Redesigning a minibinder against Arabidopsis PLR1

The starting design is a 93-residue minibinder that rests two helices against PLR1, the chloroplastic pyridoxal reductase of Arabidopsis thaliana. All structures and binding outcomes here are computed, not measured.

Target sequence: CSNNTSNITTFKPLKLPLFWPWQKVKMGPLSVSPMGFGTWAWGNQLLWGYQTSMDDQLQQAFELALENGINLFDTADSYGTGRLNGQSERLLGKFIKESQGLKGKQNEVVVATKFAAYPWRLTSGQFVNACRASLDRLQIDQLGIGQLHWSTASYAPLQELVLWDGLVQMYEKGLVRAVGVSNYGPQQLVKIHDYLKTRGVPLCSAQVQFSLLSMGKEQLEIKSICDELGIRLISYSPLGLGMLTGKYSSSKLPTGPRSLLFRQILPGLEPLLLALSEIAKKRGKTMPQVAINWCICKGTVPIPGIKSVRHVEDNLGALGWKLTNDEQLQLEYAAKESPKSMIQNIFQTR

Starting binder sequence: MKIRVEIRVESDDPEVLYYIALLIKWLVEEISKKYGVKVEVEIEERDGELRIRVEIEGDNPEALEKALEELEFRIWYLALELGVEVEIRIERE

Predicted structure:
Amino acid sequence: CSNNTSNITTFKPLKLPLFWPWQKVKMGPLSVSPMGFGTWAWGNQLLWGYQTSMDDQLQQAFELALENGINLFDTADSYGTGRLNGQSERLLGKFIKESQGLKGKQNEVVVATKFAAYPWRLTSGQFVNACRASLDRLQIDQLGIGQLHWSTASYAPLQELVLWDGLVQMYEKGLVRAVGVSNYGPQQLVKIHDYLKTRGVPLCSAQVQFSLLSMGKEQLEIKSICDELGIRLISYSPLGLGMLTGKYSSSKLPTGPRSLLFRQILPGLEPLLLALSEIAKKRGKTMPQVAINWCICKGTVPIPGIKSVRHVEDNLGALGWKLTNDEQLQLEYAAKESPKSMIQNIFQTR
Amino acid sequence: MKIRVEIRVESDDPEVLYYIALLIKWLVEEISKKYGVKVEVEIEERDGELRIRVEIEGDNPEALEKALEELEFRIWYLALELGVEVEIRIERE
Repeated sequence: CSNNTSNITTFKPLKLPLFWPWQKVKMGPLSVSPMGFGTWAWGNQLLWGYQTSMDDQLQQAFELALENGINLFDTADSYGTGRLNGQSERLLGKFIKESQGLKGKQNEVVVATKFAAYPWRLTSGQFVNACRASLDRLQIDQLGIGQLHWSTASYAPLQELVLWDGLVQMYEKGLVRAVGVSNYGPQQLVKIHDYLKTRGVPLCSAQVQFSLLSMGKEQLEIKSICDELGIRLISYSPLGLGMLTGKYSSSKLPTGPRSLLFRQILPGLEPLLLALSEIAKKRGKTMPQVAINWCICKGTVPIPGIKSVRHVEDNLGALGWKLTNDEQLQLEYAAKESPKSMIQNIFQTR
Repeated sequence: MKIRVEIRVESDDPEVLYYIALLIKWLVEEISKKYGVKVEVEIEERDGELRIRVEIEGDNPEALEKALEELEFRIWYLALELGVEVEIRIERE
């Protein structure tokens, strides 16, 4: 539309891309929705209360995400506790196979999984076999993204080179369309990028805890390096395990192990929670939708969890609109004024 | 003041038990440094179950509680990352 329209009421040009699910973003050779979903809760009895009786609702939630244009789903070979180890991958594979909306289109789903850096994975062949085991549980022939779940640089640096070679082999054998890493700090991220580049393998994604509760200097440095090197940042725990939802307060804690962390952190978050609440009210959105939208505004791809149909419905409302720059600065200022932040994953390196 | 934490880990794979024991030892040492508390770790293995007893001791009650809360949360988090079952019991003295 030409700029000669003088009235503010009709056919205004859109100022910027809105984060609609069909407005895919680049992740190496992949095109992914601006938000994905994580499957950490699938098989997780201890923190998230998973029971097999929930599988039908999880399947419905998965289908709702697909119907609304989400194509990125993140899992890991270690997800599922005890006898349910690997259950997250098994459920995701089942839901993909059984999906009516994906008939003839299963390859349009980008499955991202992670391979644990267990100490018995000591050869590149063993790491490749972990990928093959994931493909078997998922019942697919190729992953969208194969990710090293954490770096061993802090305690077994020689193992890490072997695991990096395993990622190279996964890529060269066509088992994955792209490779990524999780929980890599700034120094180690540059090192693996350079290592893979000399072997003709692009590092397409880095996954770290990134949110209004996890945006300190180190996390911002990781983001900056990703931008410079053409690596897409995937934000895990974009809602701070629920702290940014507005559901809890210092006087209303969740049950279970999360209460321990919430007790330490929530008392200092009132400025941030108020800023989230004010913006949410002003925009006709929920606090989770604002927090997730912020992650998208920062150029990351957040992966909130799938726990129910209701949660997916709410999280999808983070799409299709964009926080203004002033709203983003307001949230960031409030976050910096809070005295506490999320505890980083113990595996995150320098 | 002392807090005793007993952590039970179950796995059919003895290498997993060894690995998580090492990670918990490392974690306990990091928490000791972070909060300025003394720690003692005792490990007992029995038929696919690992029992780890951690005593946390210090003069500042607030630091002790923060150390305990972070330790307990991080143990849960490790268990989920590694796909193992854990049980945590806490005794305060």

The binder's second helix makes most of the contacts. Its E72, F73 and W76 lie against a nonpolar target patch that includes P257, L260 and L261. Further along, Y77 and L80 meet target W40, and E81 hydrogen-bonds to target H149 and N345. The first helix adds Y19 against target Y118, P119 and Y155, and L23 against target F347. Each trial changes the parent, meaning the best design so far, and is compared with it.

1. Y18→R, W76→L and V84→A together are predicted to be neutral, so the starting design remains the parent. On the second helix, the smaller L76 keeps target P257 and trades target L46 for L261, suggesting that this site can do without a large ring. Binder position 18 has no steady target contact either way, and loop position 84 only grazes the surface.

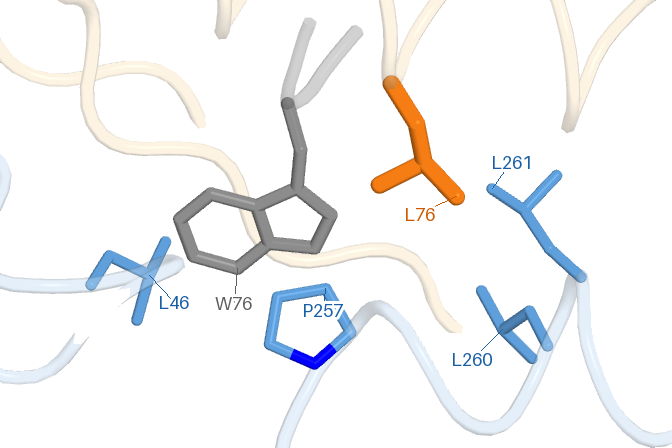
W76→L near target L46, P257, L260 and L261, with the old side chain gray, the new one orange and target residues blue. The close-ups each come from a single predicted structure, whose polar contacts are dashed; only those that persist from model to model count as bonds in the text.

2. Y19→K, W76→I and L82→I give a far poorer predicted binder and are dropped. In the parent, Y19 and L82 sit against an aromatic target cluster that includes Y118, W150 and Y155. Lysine lacks a ring to pack there, and isoleucine's branching suits helices less well. Either could matter, but the variant cannot be placed reliably enough to tell.

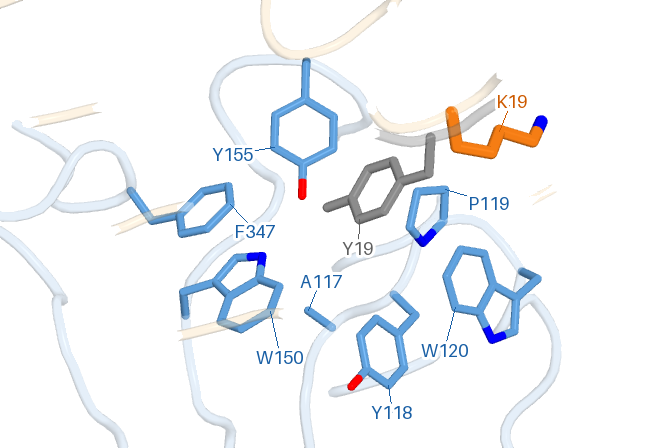
Y19→K among target Y118, P119, W150 and Y155.

3. E15→H, E72→L, F73→Y and V86→Y are predicted to destabilize the complex severely, and none is kept. The parent's E15 touches target W120, E72 touches target L260, and V86 has no steady partner. Binder F73 lies against target L241 and L261, where an added hydroxyl might be poorly accommodated. Without a trustworthy pose, no single change can be blamed.

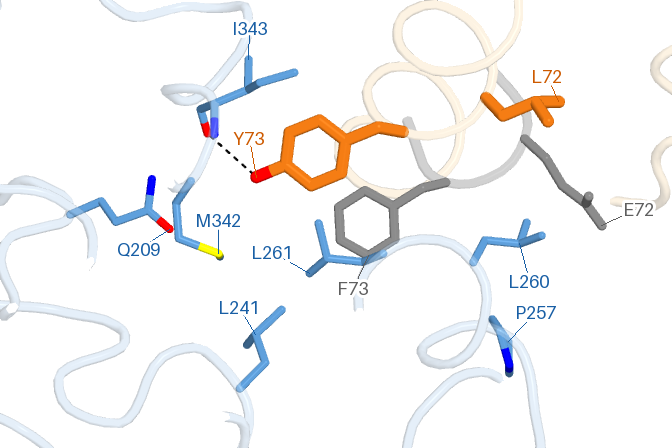
F73→Y and E72→L near target L241, L260 and L261.

4. With Y18→R, E72→M, W76→M and V84→A, the design is a better predicted binder and becomes the parent. M72 replaces a charge against target L260, while M76 meets target L47 and P257. The binder shifts, bringing its D12 to target G82 and R83. Only positions 72 and 76 differ from trial 1, so the methionine pair makes the difference, plausibly by molding to the nonpolar patch.

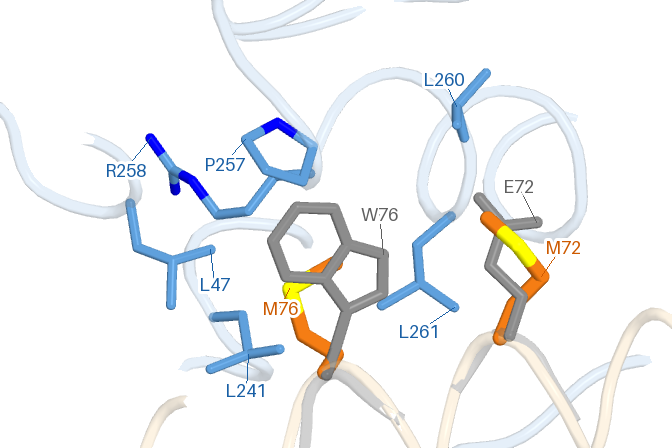
W76→M and E72→M near target L47, P257 and L260, with the old binder laid onto the new pose.

5. Pairing M72→L with Y77→W leaves predicted binding about the same, and the parent stays. Binder L72 still meets target L260. The parent's Y77 sits in a pocket, hydrogen-bonding to target Q209 and S237. Tryptophan gives up those bonds but gains packing against target I343 and Q344, so gains and losses may cancel.

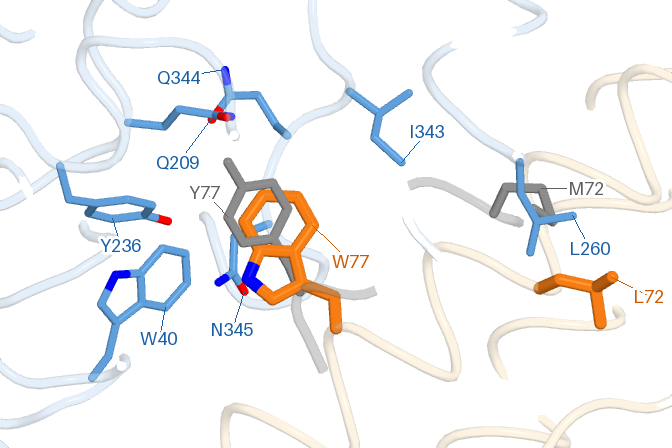
Y77→W and M72→L with target Q209, Y236, L260 and I343.

6. L23→Y alone is predicted to be strongly deleterious and is discarded. This first-helix leucine rests against target F347 in the parent. A larger, rigid ring with a polar tip probably fits that spot badly, although there is no dependable model of the variant to confirm a clash.

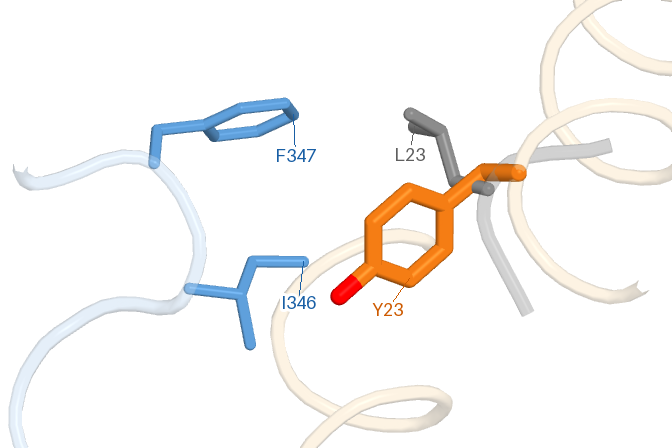
L23→Y beside target I346 and F347.

7. The loop changes D12→L and G83→N make a much poorer predicted binder, and the parent stands. Binder D12 hydrogen-bonds to the backbone of target R83, which a leucine side chain cannot do. Binder G83 skims target S78, G80 and T81, where asparagine could crowd the loop or strain the turn. Both explanations are tentative, since the variant's placement is uncertain.

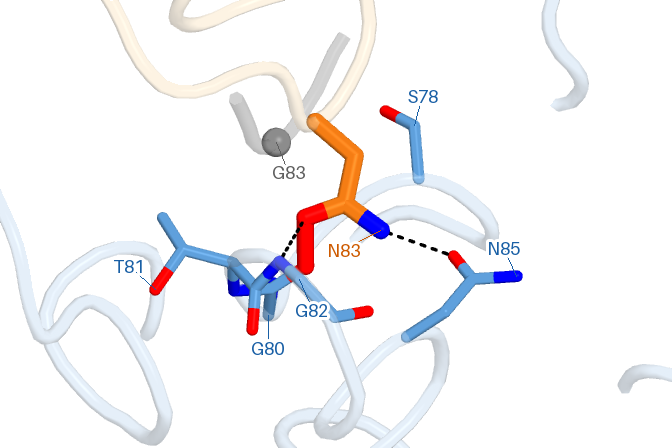
G83→N beside target S78, G80 and T81.

8. M72→L and R89→E are predicted to stabilize the complex, and both carry forward. Binder L72 now reaches target L261 as well as L260, while position 89, on the fourth strand, has no steady target contact before or after. Snugger packing among leucines is the likelier explanation, though the changes are not tested separately.

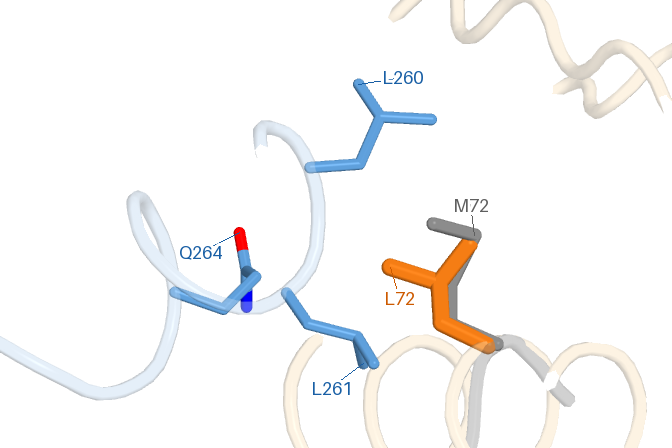
M72→L with target L260, L261 and Q264.

9. E70→A and the reversal E89→R yield a slightly better predicted binder, the new parent. On the second helix, A70 only brushes target I343, against which glutamate had packed. Removing a charge beside that nonpolar residue may outweigh the lost contact. Binder R89 again has no steady partner, which hints that glutamate there was dispensable.

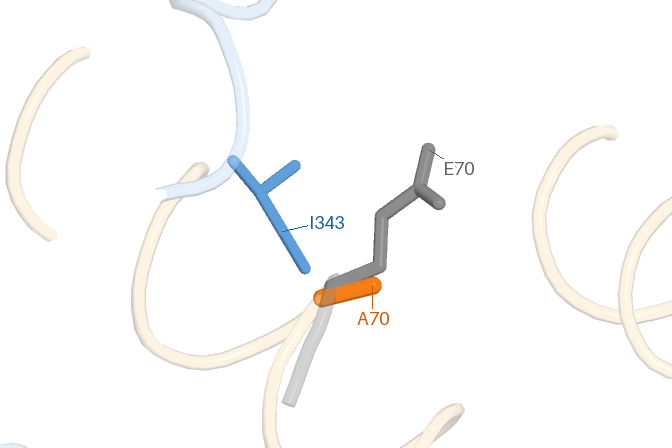
E70→A beside target I343.

10. A70→E with F73→W is predicted to be deleterious, so neither is adopted. Binder W73 keeps the phenylalanine's partners and adds target L241 and M243. However, binder E65 and E69 lose contacts with target Q264, and binder Y77 loses target W40. The bigger ring may unsettle its neighbors, though the restored charge at position 70 could also contribute.

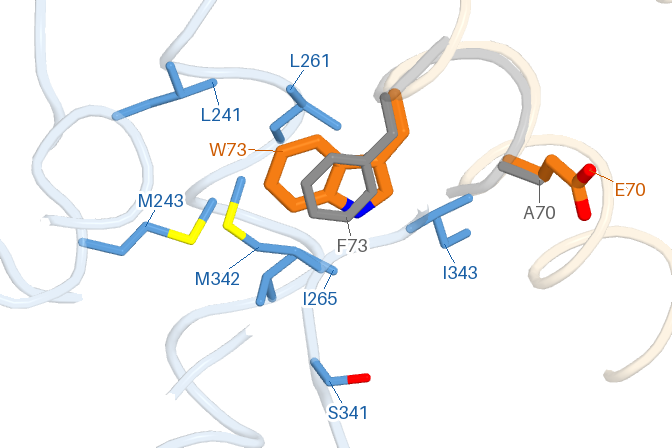
F73→W and A70→E near target L241, M243, L261 and I343.

11. The prediction for E85→T is neutral, and glutamate stays. From the fourth strand, binder E85 hydrogen-bonds to target T81 and the backbone of target Q45 and L46. Threonine loses these bonds while still touching target L46 and T81. The bonds may be worth little overall, perhaps because water can satisfy the same groups.

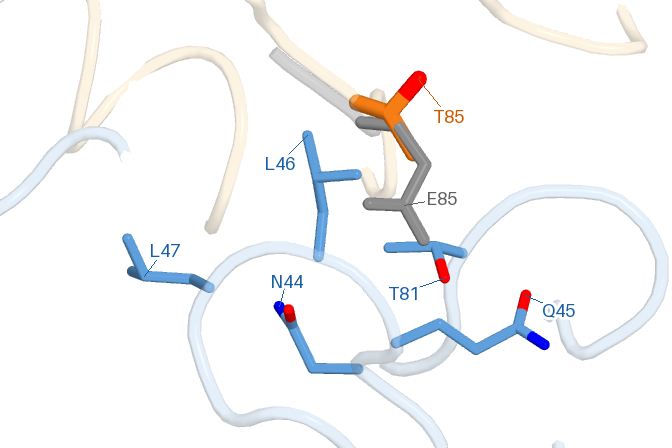
E85→T near target Q45, L46 and T81.

12. Combining L23→I with A70→E produces a poorer predicted binder, which is set aside. Binder I23 still touches target F347 and E70 meets target I343, but binder Y19, L72 and L82 lose packing against target W150, L261 and Y118, respectively. Isoleucine's shape may disturb how the helices sit, though its effect cannot be separated from the glutamate's.

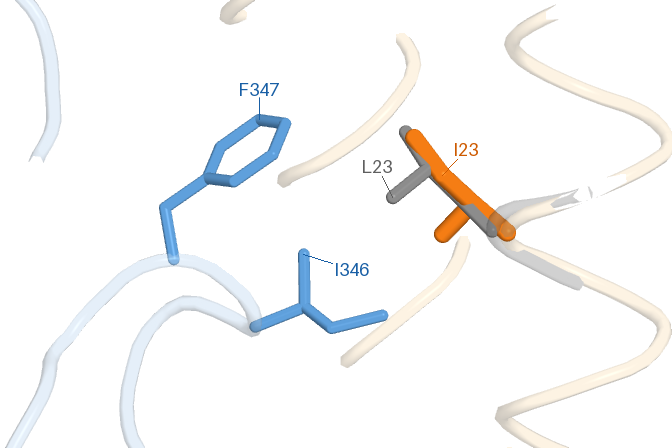
L23→I beside target I346 and F347.

13. A70→E and L80→R are predicted to be neutral together, leaving the parent in place. Late in the second helix, R80 keeps target W40 and exchanges target L47 and W48 for Y236. Arginine's long carbon stem may stand in for leucine. Glutamate returns against target I343, and any cost it carries is either small or offset here.

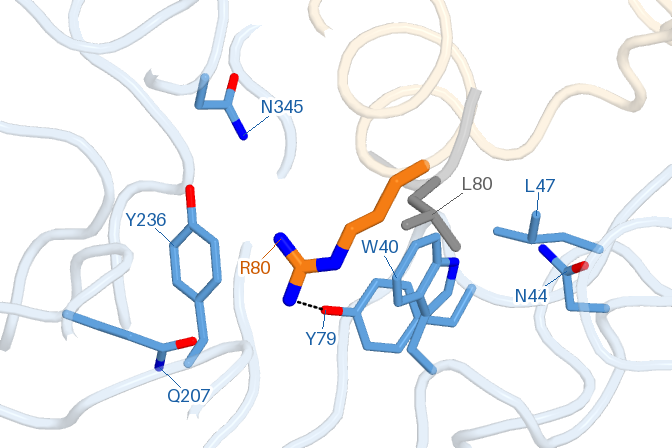
L80→R among target W40, L47 and Y236.

14. I88→N is predicted to destabilize the complex slightly and is not kept. Both side chains reach target L260 from the binder's fourth strand, but a polar amide is probably a less suitable partner for leucine. Contacts also move elsewhere, including the loss of binder Y19's hydrogen bond to target W150.

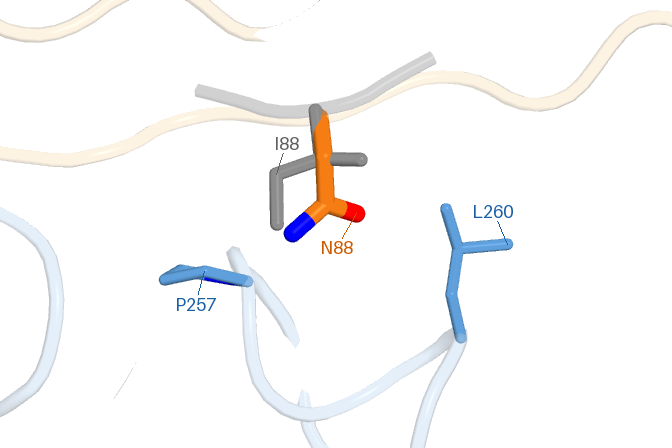
I88→N near target P257 and L260.

15. On its own, A70→M is predicted to be slightly beneficial, and it joins the parent. Methionine packs against target I343, which alanine scarcely reaches, and no other contacts change. It appears to restore the contact that glutamate once made without putting a charge beside a hydrophobic side chain.

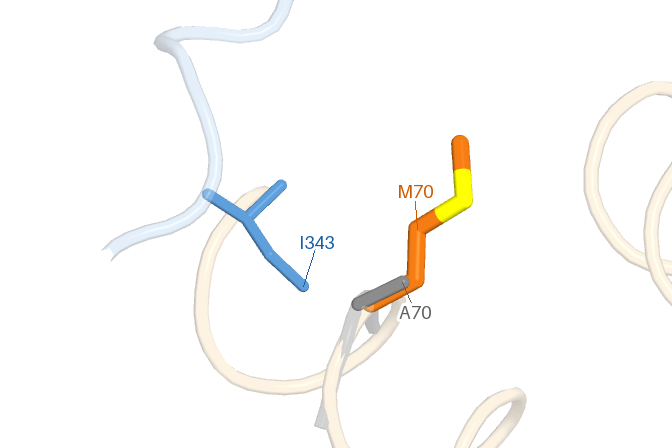
A70→M beside target I343.

16. The variant with M70→E and L78→M is a poorer predicted binder and is dropped. On the second helix, L78 packs against target F347, whereas M78 meets target I346 instead. Meanwhile, binder position 70 again presents a charge to target I343. Either change, or both, could account for the decline.

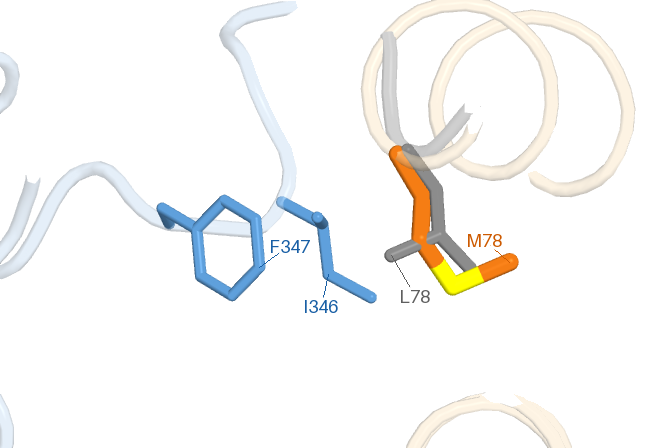
L78→M with target I346 and F347.

17. M70→E and L78→F are predicted to destabilize the complex greatly, so the parent is retained. Binder F78 also leaves target F347 for I346, and E70 makes only glancing contact with target Q264 and I343. Binder E65 and E69 lose their contacts with target Q264, suggesting a disturbance that runs along the helix.

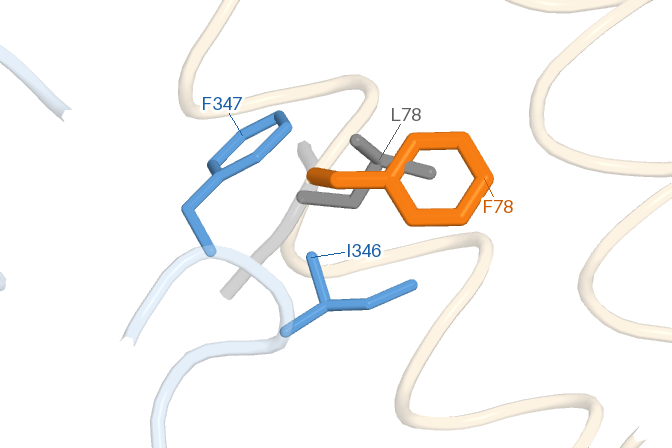
L78→F near target I346 and F347.

18. L78→F by itself is predicted to be deleterious and is also discarded. The ring again meets target I346 in place of F347, suggesting that leucine's shape suits this spot better. The loss is smaller than in trial 17, which differs only at binder position 70, so glutamate there adds to the predicted damage in this setting.

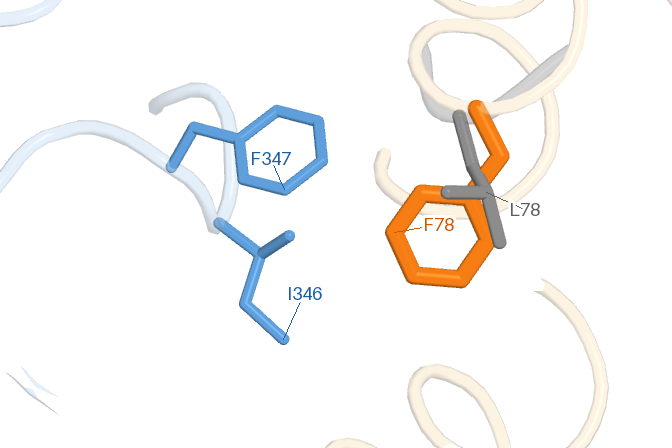
L78→F beside target I346 and F347.

19. E15→R and E85→D give a slightly better predicted binder, and both are kept. Binder R15 stays against target W120, where a positive charge may suit the aromatic ring. The shorter D85 retains hydrogen bonds to target T81 and the L46 backbone but lets go of target Q45. The contacts do not reveal which change helps.

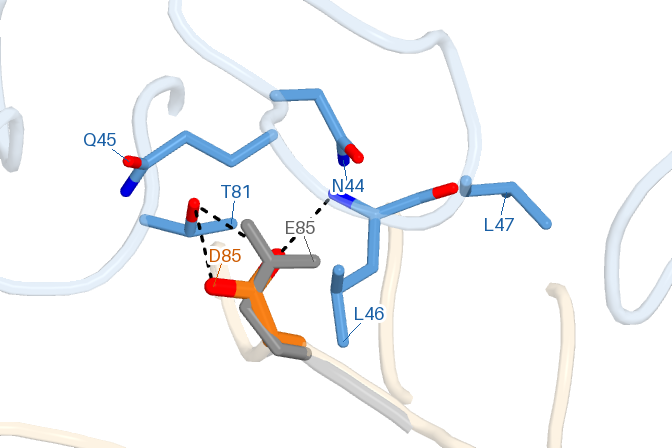
E85→D near target Q45, L46 and T81.

The design from trial 19 is the best overall, a far better predicted binder than the start, with a confidently modelled interface. It carries E15→R, Y18→R, E70→M, E72→L, W76→M, V84→A and E85→D.

Final binder sequence: MKIRVEIRVESDDPRVLRYIALLIKWLVEEISKKYGVKVEVEIEERDGELRIRVEIEGDNPEALEKALEMLLFRIMYLALELGADVEIRIERE

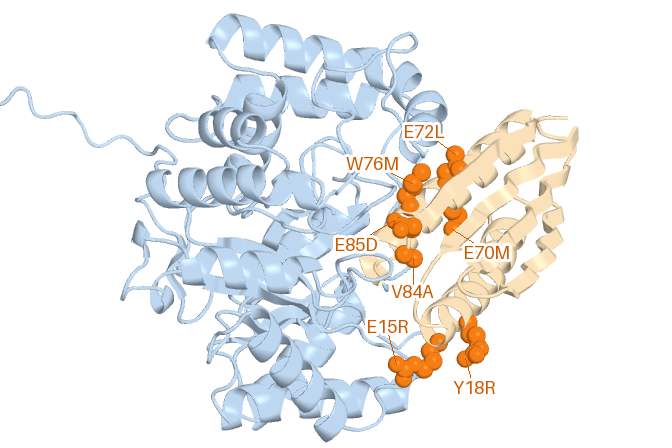
The final complex, with the target pale blue, the binder pale orange and side chains that differ from the start as orange spheres.

What the predictions favor against this target is a second helix lined with medium-sized nonpolar side chains. Binder L72 and M76 cover the target's P257, L260 and L261 patch, supported by binder F73 and I88. Binder M70 meets target I343, and leucines at binder positions 23 and 78 meet target F347.

Around that core, the favored design keeps Y19 and L82 against the target's aromatic cluster, Y77 hydrogen-bonded to target Q209 and S237, and E81 to target H149, N183 and N345. None of these is changed alone, so their individual worth is inferred from the models. Binder position 85 accepts several polar side chains, and position 80 appears to tolerate arginine.

The predictions argue against tyrosine at binder position 23, phenylalanine at 78 and, mildly, asparagine at 88. With less certainty, they disfavor glutamate at 70 or 72 and replacing the binder's loop residues D12 and G83 together. Matching the shape and polarity of each target patch appears to matter more than adding bulk or touching more residues.